# Mutational analysis of a nanobody designed against an SRPBCC family protein

The target was an SRPBCC family protein from a Candidatus Rokubacteria bacterium. The binding site spanned helices, loops and strand residues, and presented both hydrophobic and charged side chains.

Target sequence: MPPLSHCVTAECAVPARRAYAFLADGLEVGRWALGSFAASKVGRNLFRGRSLFDGTDVLYRPVGDAARLIVDYHVGTKPQALAPRVMARVVPGEATGRDKGSCLVTLVAWRDASMSEARWERLVACHEVEIRLVQALLAEGKGP

Starting nanobody (VHH): EVQLVESGGGLVQAGGSLRLSCVASGITDRLYVQAWYRQPPGNERDWVATIMQGIIFDADSVKGRFTVSRDNAKNTLYLQMNSLEPEDTATYYCWDFRNQIWGQGTLVTVSS

The predicted pose of the binder on its target:
């Protein structure tokens, strides 16, 4: 696996638009993103979460494209310096020969050049768990 | 209903050891993301350690002294605390990320 990015996918038993809406909802991010628990809204499409790993605040802005079923997560510690280091992409089930009541959800992270190997390995491990959390939470909820 | 109940806190002398337990009830999914936090008197809750599907991360302040583990059959999270110091005095809480709930806490007091 290249050290520049990490990509993980799960099949979710909900329609693609419901998965997108869940992923685009900044408060719902706190239910699956391990670096952003206890999420609260702190500005226009700006959210604060707390890292499960050091208790520090993380800011994020989910920038959704409903037509493409993509959410770019701009993340950082200062509102003026958020960077698009994480993305969620949803693919409708029927686009890959699956049930249209299902979808594929992919989480992507791009490694910041300053990130230590240990911190990158933690992020990778977190994404592997987070994709399963997304899958489970979607299965438990009710959607449109 | 999911509940978390911590136990095992108490008074201990510096250099001593304690083992905390957190018993979870109402969890039916095998996907576990759970953590220990502590709240020193008059302070905010501080992260201590996380266990997620067998992977462990812990805070630098407790590294080498505290060990988190889980007994899946008993649905119980543990924190083994060794070489305790007065600055470890806090109420210790377990957190279940999946259900977004805290336990009630168990007080640990470390005397000099």
């Amino acid at each position: 696996m290249p050290p520049l990015s990490h990509c993980v996918t799960a099949e979710c038993a909900v329609p693609a638009r419901r998965a997108y809406a869940f992923l685009a909802d900044g408060l719902e991010v706190g239910r699956w993103a391990l670096g952003s628990f206890a999420a609260s809204k702190v500005g226009r499409n700006l959210f604060r979460g707390r890292s499960l790993f050091d208790g520090t605040d993380v800011l994020y802005r989910p920038v959704g494209d409903a037509a493409r079923l993509i959410v770019d997560y701009h993340v950082g510690t200062k509102p003026q310096a958020l960077a698009p280091r994480v993305m969620a992409r949803v693919v409708p089930g029927e686009a890959t020969g699956r049930d249209k009541g299902s979808c594929l959800v992919t989480l992507v992270a791009w490694r910041d050049a300053s990130m230590s190997e240990a911190r990158w390995e933690r992020l990778v491990a977190c994404h592997e768990v987070e994709i399963r959390l997304v899958q489970a939470l979607l299965a438990e909820g009710k959607g449109p | 209903e999911v509940q978390l109940v911590e136990s095992g806190g108490g008074l201990v002398q510096a250099g001593g050891s304690l083992r905390l337990s957190c018993v979870a009830s109402g969890i039916t999914d095998r996907l576990y993301v759970q953590a220990w936090y502590r709240q020193p008197p008059g302070n905010e809750r501080d992260w201590v350690a996380t266990i997620m599907q067998g992977i462990i991360f812990d805070a630098d302040s407790v590294k080498g002294r505290f060990t988190v583990s889980r007994d899946n059959a008993k649905n119980t999270l543990y924190l083994q605390m060794n070489s305790l110091e007065p600055e470890d005095t806090a109420t210790y809480y377990c957190w279940d990320f999946r259900n977004q709930i805290w336990g009630q806490g168990t007080l640990v007091t470390v005397s000099s």

Residues are numbered sequentially along each chain, not by an antibody scheme, and CDR1 to CDR3 denote the nanobody's binding loops. All structures were predicted, and changes in binding were computed from them rather than measured. Each candidate was compared with the parent sequence, the best design up to that point.

## CDR1, CDR3 and the helix bearing target R132

The first candidate, V to H at position 33 in CDR1, ranked far worse than the parent sequence. The valine had rested against target L34, whereas the histidine could not be placed with confidence. A larger, polar ring may have suited this hydrophobic spot poorly, but the structure was too uncertain to show it.

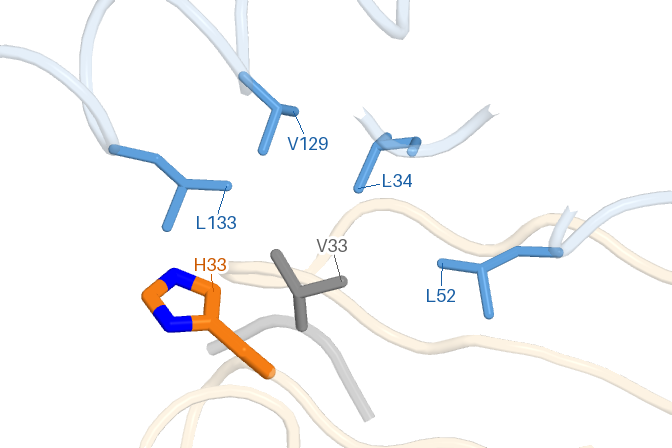
V to H at position 33, with the old side chain in gray, the new one in orange, and target L34, L52, V129 and L133 in blue. Dashes in these pictures mark polar contacts in a single prediction; the description keeps to bonds found in a majority of the models.

Changing D to H at position 29, also in CDR1, was predicted to be harmless but no help. The aspartate had lain near the like charge of target E140, and the histidine made no consistent contact. Any repulsion there apparently cost little, and D29 was kept.

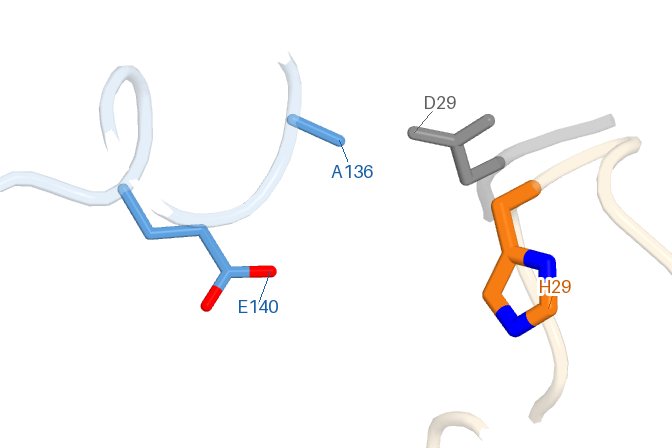
D to H at position 29, near target A136 and E140.

In CDR3, R to D at position 98 was predicted to impair binding. The arginine had formed a salt bridge with target E140, while the aspartate lay against target L133. CDR1 contacts also shifted: binder R30 paired with E140, and binder Y32 replaced L31 against target R132 and L133. These changes seemingly did not make up for the original charge pair, and R98 stayed.

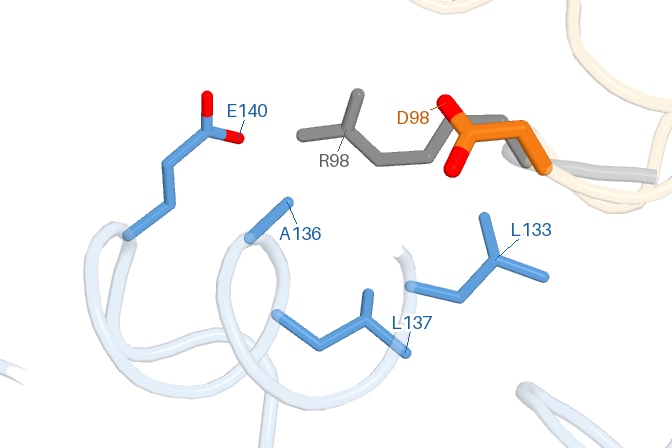
R to D at position 98, with target L133, A136, L137 and E140.

The candidate with L to I at position 31 in CDR1 ranked better and became the parent sequence. Both side chains packed against target R132 and L133, so the local contacts did not explain the gain. The β-branched isoleucine may have fitted the helix surface more closely. Elsewhere, binder M52 gained contact with target F53.

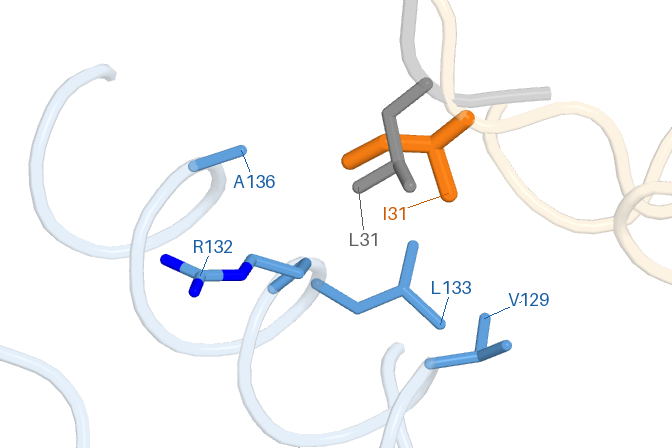
L to I at position 31, beside target V129, R132, L133 and A136.

## CDR2 and the patch around target C126

With M to W at position 52 in CDR2, the nanobody was expected to be a weaker binder. Methionine had reached target L34, F53, A125, C126 and V129, a hydrophobic patch between loops and a helix. Tryptophan retained all but C126, suggesting that its rigid ring was too bulky to settle there. The mutation was dropped.

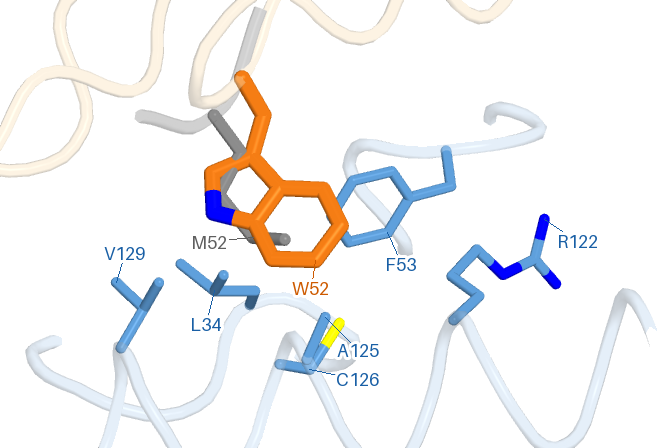
W in place of M at position 52, among target L34, F53, A125, C126 and V129.

M to V at position 52 was predicted to improve binding and was carried forward. Valine touched only target L34, C126 and V129, and binder T50 lost contact with target F53. However, binder I55 now met target R122 and A125, and binder F57 reached C126. A compact hydrophobic residue probably let neighbouring parts of CDR2 approach the helix.

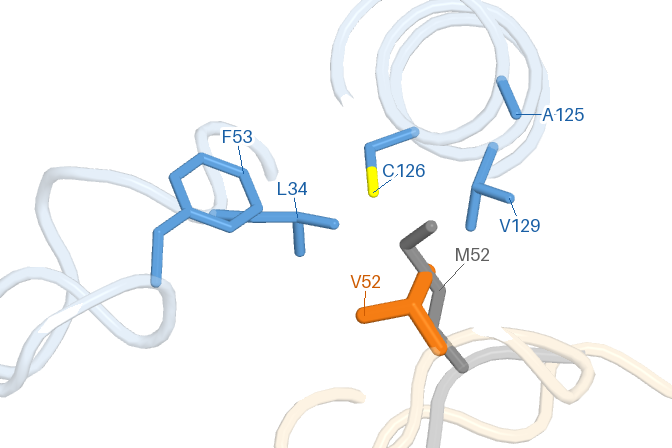
M to V at position 52, among target L34, F53, A125, C126 and V129.

## The target loops around F37 and L52

The next candidate combined F to Y at position 57 in CDR2 with W to F at position 95 and F to L at position 97 in CDR3. It ranked worse and was set aside. Binder Y57 lost target C126, and binder F95 kept target F37 while adding L52. The smaller L97 held target L34, F37 and L52 but no longer reached R31, W32 or L133. Binder V52 and I55 also lost helix contacts, despite gains elsewhere. This candidate alone could not show which mutation was responsible.

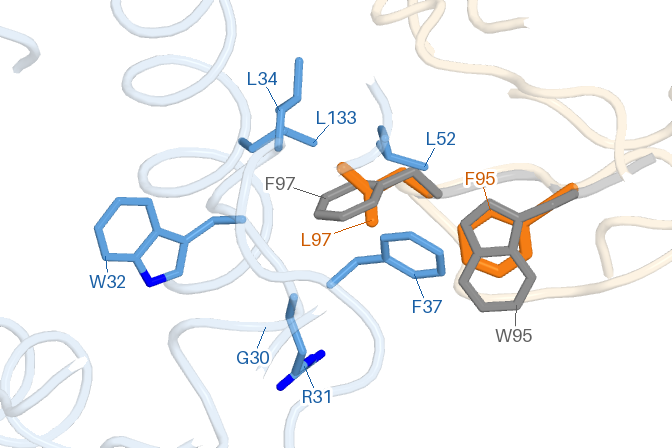
F to L at position 97 and W to F at position 95, with target R31, W32, L34, F37, L52 and L133.

F to H at position 97 was predicted to be helpful and entered the parent sequence. Histidine gave up target W32 and L133, stayed against R31, L34, F37 and L52, and formed hydrogen bonds to the target backbone at G30 and R31. Binder Q100 and W102 gained packing against target R31 and F37, respectively. The likely advantage was a flat ring that could both pack and satisfy backbone polar groups, which phenylalanine cannot do.

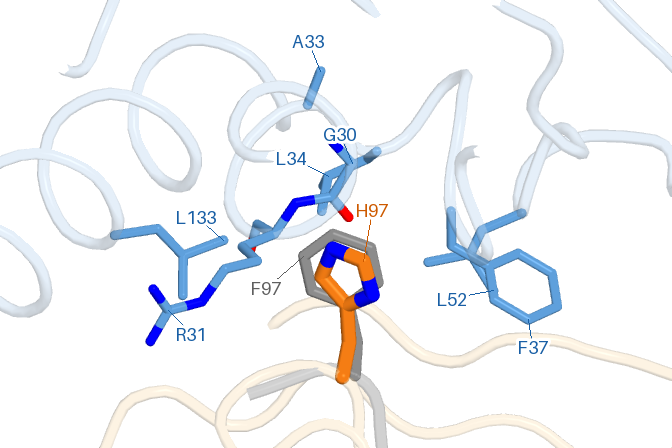
F to H at position 97, near target G30, R31, L34, F37 and L52.

A to M at position 35, at the end of CDR1, ranked much worse and was discarded. Alanine had only grazed target L52, and methionine packed against it. Yet binder T50 lost its hydrogen bond to the backbone of that leucine, while binder W47 and V52 lost target G55 and C126, respectively. The longer side chain may have wedged the surrounding surfaces apart.

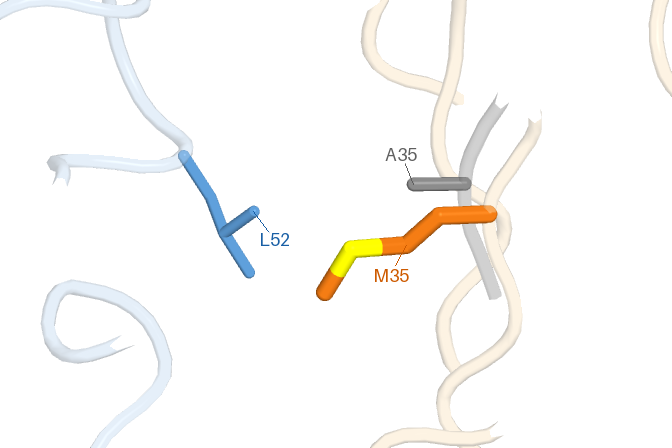
A to M at position 35, next to target L52.

Together, D to Y at position 58, H to F at position 97 and Q to R at position 100 were predicted to impair binding severely, and none was kept. Position 58 in CDR2 had no stable target contact in either form. In CDR3, phenylalanine regained target W32 and L133 but lost the histidine's hydrogen bonds. Binder R100 bonded to the backbone of target G30 while placing a positive charge beside target R31. Undoing the earlier gain at position 97 and adding repulsion were both plausible causes, but their effects were not separated.

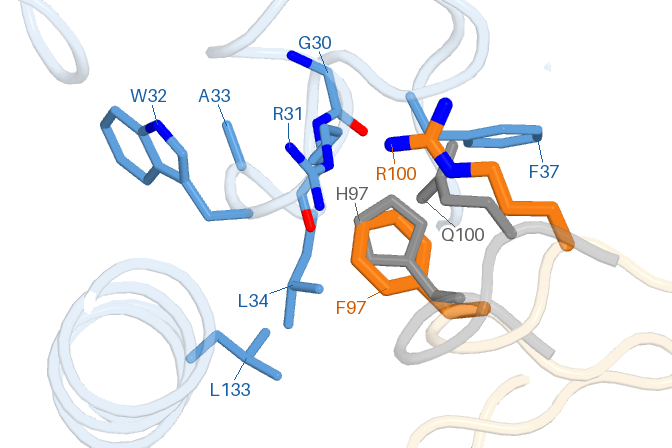
H to F at position 97 and Q to R at position 100, with target G30, R31, W32, F37 and L133.

## Around target R31 and R132

Q to E at position 53 in CDR2 left the ranking essentially unchanged, so the parent sequence was retained. Glutamate preserved the contact with target V129 and added a salt bridge to target R132. The cost of removing water from charged groups can offset their attraction, which may have happened here.

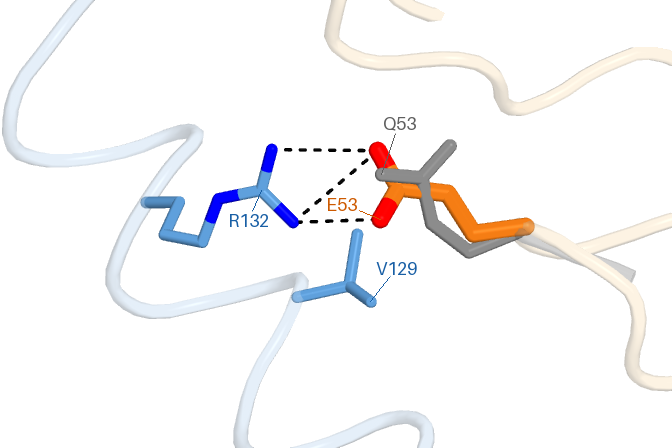
Q to E at position 53, beside target V129 and R132.

The candidate carrying Q to E at position 100 in CDR3 was expected to bind more weakly and was not adopted. Glutamine had packed against target R31, but glutamate scarcely reached it despite the opposite charge. Binder R98 lost target L133 and binder W102 lost target F37, although binder I55 gained target C126. The result pointed to looser CDR3 packing with no salt bridge in return.

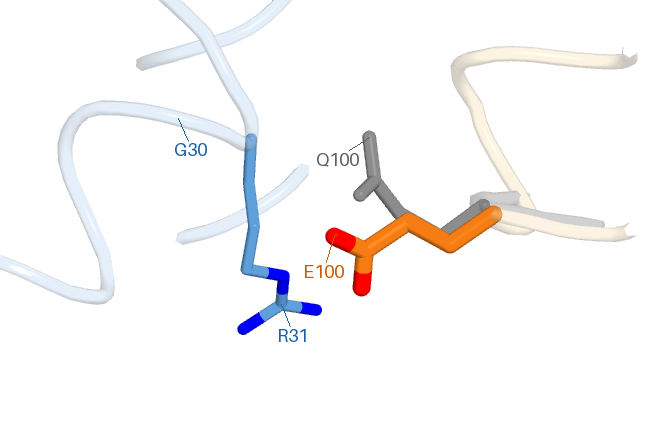
Q to E at position 100, near target G30 and R31.

A candidate joining R to D at position 30, Q to N at position 34 and Q to E at position 53 ranked better, and all three mutations passed into the parent sequence. In CDR1, R30 had only brushed target R132, whereas D30 engaged it through a salt bridge and a backbone hydrogen bond. Binder E53 also paired with R132, while CDR1 position 34 had no persistent contact before or after. Because E53 alone had been neutral, the gain presumably required at least one other mutation. Replacing a positive charge with a negative one beside R132 was a reasonable explanation, though an indirect effect of N34 remained possible.

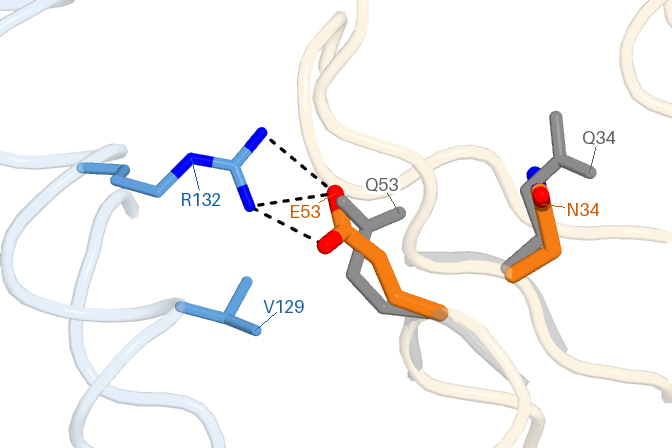
Q to E at position 53 and Q to N at position 34, with target V129 and R132.

I to D at position 31 was predicted to be very harmful, and isoleucine was retained. It had covered target R132 and L133, while aspartate made only marginal contact with target A136. Neighbouring binder D30 also lost its salt bridge and hydrogen bond to R132. Hydrophobic packing at position 31 therefore appeared to hold this part of CDR1 in place, a role that another acid could not fill.

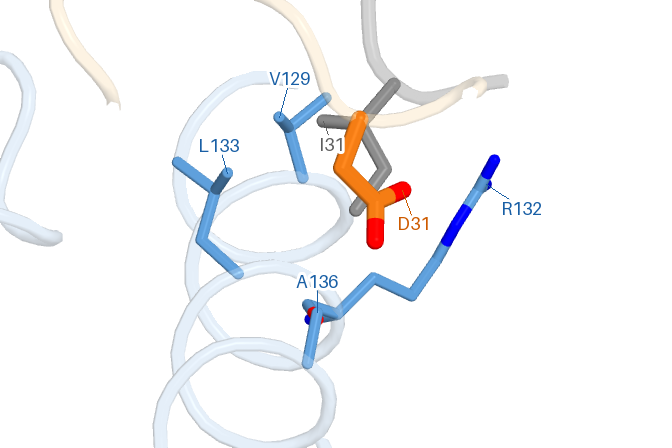
I to D at position 31, with target V129, R132, L133 and A136.

## CDR2, CDR3 and the helical face from target R122 to E140

V to S at position 52 ranked worse, leaving valine in place. Serine lost target C126 and barely reached L34 and V129. Binder I55 parted from target R122, and the salt bridge from binder D30 disappeared. Serine was probably too small and polar for a patch where tryptophan had seemed too large.

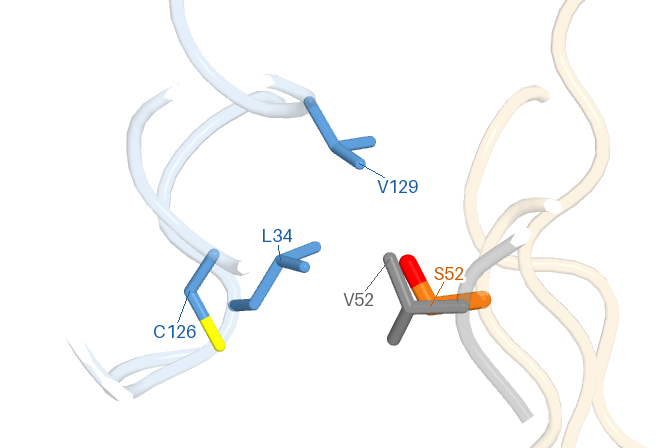
V to S at position 52, near target L34, C126 and V129.

Tested alone, F to Y at position 57 was predicted to impair binding and was not kept. Tyrosine remained against target F53 and R122 but lost C126. Binder V52 also lost C126, and binder I55 lost target R122 and A125. The added hydroxyl may have shifted CDR2 off the helix, at a cost that new contacts with target R50 and F53 did not repay.

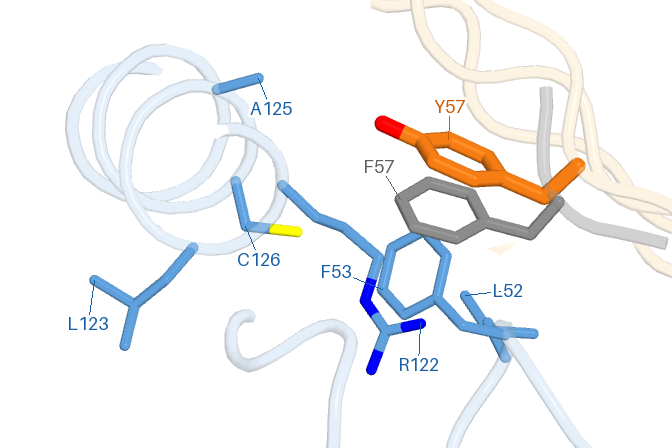
F to Y at position 57, among target F53, R122, A125 and C126.

With F to H at position 57, the candidate was expected to be a weaker binder, so phenylalanine stayed. Histidine kept target F53 and R122 but lost C126, and binder V52 and I55 shed the same helix contacts as with tyrosine. The shared pattern suggested that this position preferred a wholly nonpolar ring.

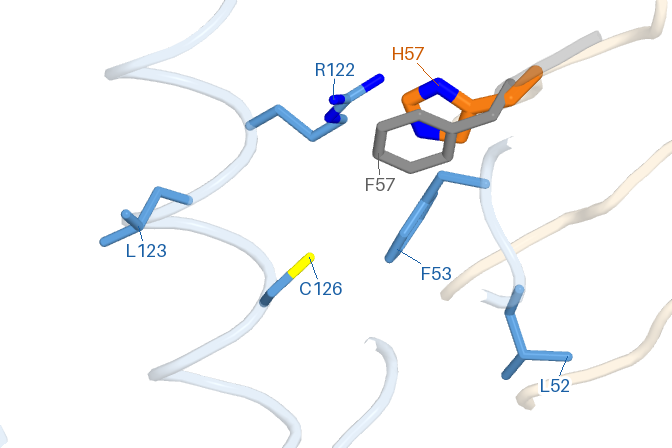
F to H at position 57, among target L52, F53, R122, L123 and C126.

The combination of E to D at position 53, R to Q at position 98 and Q to M at position 100 ranked worse and was rejected. Binder D53 preserved the contacts with target V129 and R132, and binder M100 still lay against target R31. Binder Q98 kept target L133 but could not form the salt bridge to E140. Binder D30 also lost its salt bridge, and binder W102 left target F37. The missing charge at position 98 was consistent with the earlier aspartate result, but was not isolated as the cause.

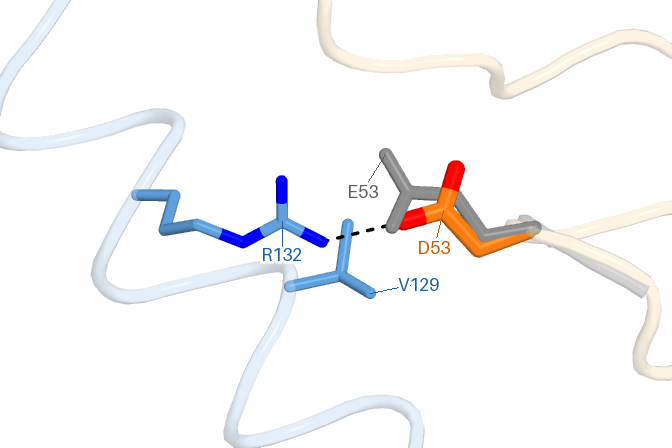
E to D at position 53, beside target V129 and R132.

## The complete interface

The best design carried R to D at position 30, L to I at position 31, Q to N at position 34, M to V at position 52, Q to E at position 53 and F to H at position 97. It ranked far better than the starting nanobody, and its interface was predicted with confidence.

Final sequence: EVQLVESGGGLVQAGGSLRLSCVASGITDDIYVNAWYRQPPGNERDWVATIVEGIIFDADSVKGRFTVSRDNAKNTLYLQMNSLEPEDTATYYCWDHRNQIWGQGTLVTVSS

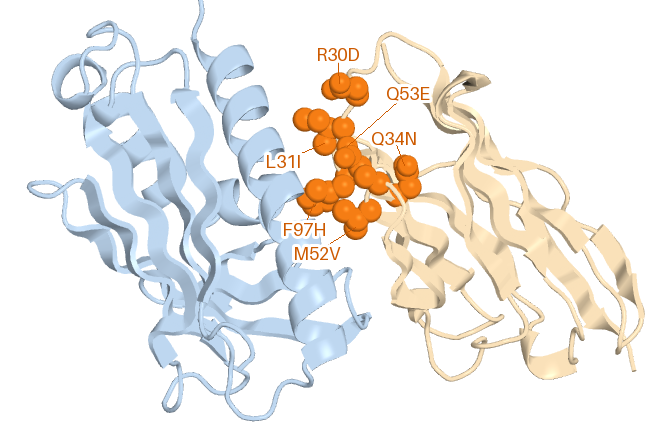
The final complex, with the target in pale blue, the binder in pale orange and the side chains that differ from the start as orange spheres.

Along the target's helical face, the predictions favored closely fitted hydrophobic side chains: isoleucine at binder position 31 against R132 and L133, valine at 52 against C126 and V129, and phenylalanine at 57 between F53, R122 and C126, supported by binder I55. At position 97 they favored histidine, which both packed and bonded to the target backbone. Binder Y37, W95 and W102 covered target F37, while binder W47 and T50 held target L52, although none of these was varied alone.

Among polar residues, the predictions favored arginine at binder position 98 opposite target E140 and neutral glutamine at 100 beside target R31. Acids at 30 and 53, facing target R132, were favored as a set with binder N34. The models argued against histidine at 33, a long side chain at 35, very bulky or small polar residues at 52, polar rings at 57, and acids at 31, 98 or 100. An added contact or complementary charge was not enough in itself, and appeared most useful when the neighbouring packing stayed intact.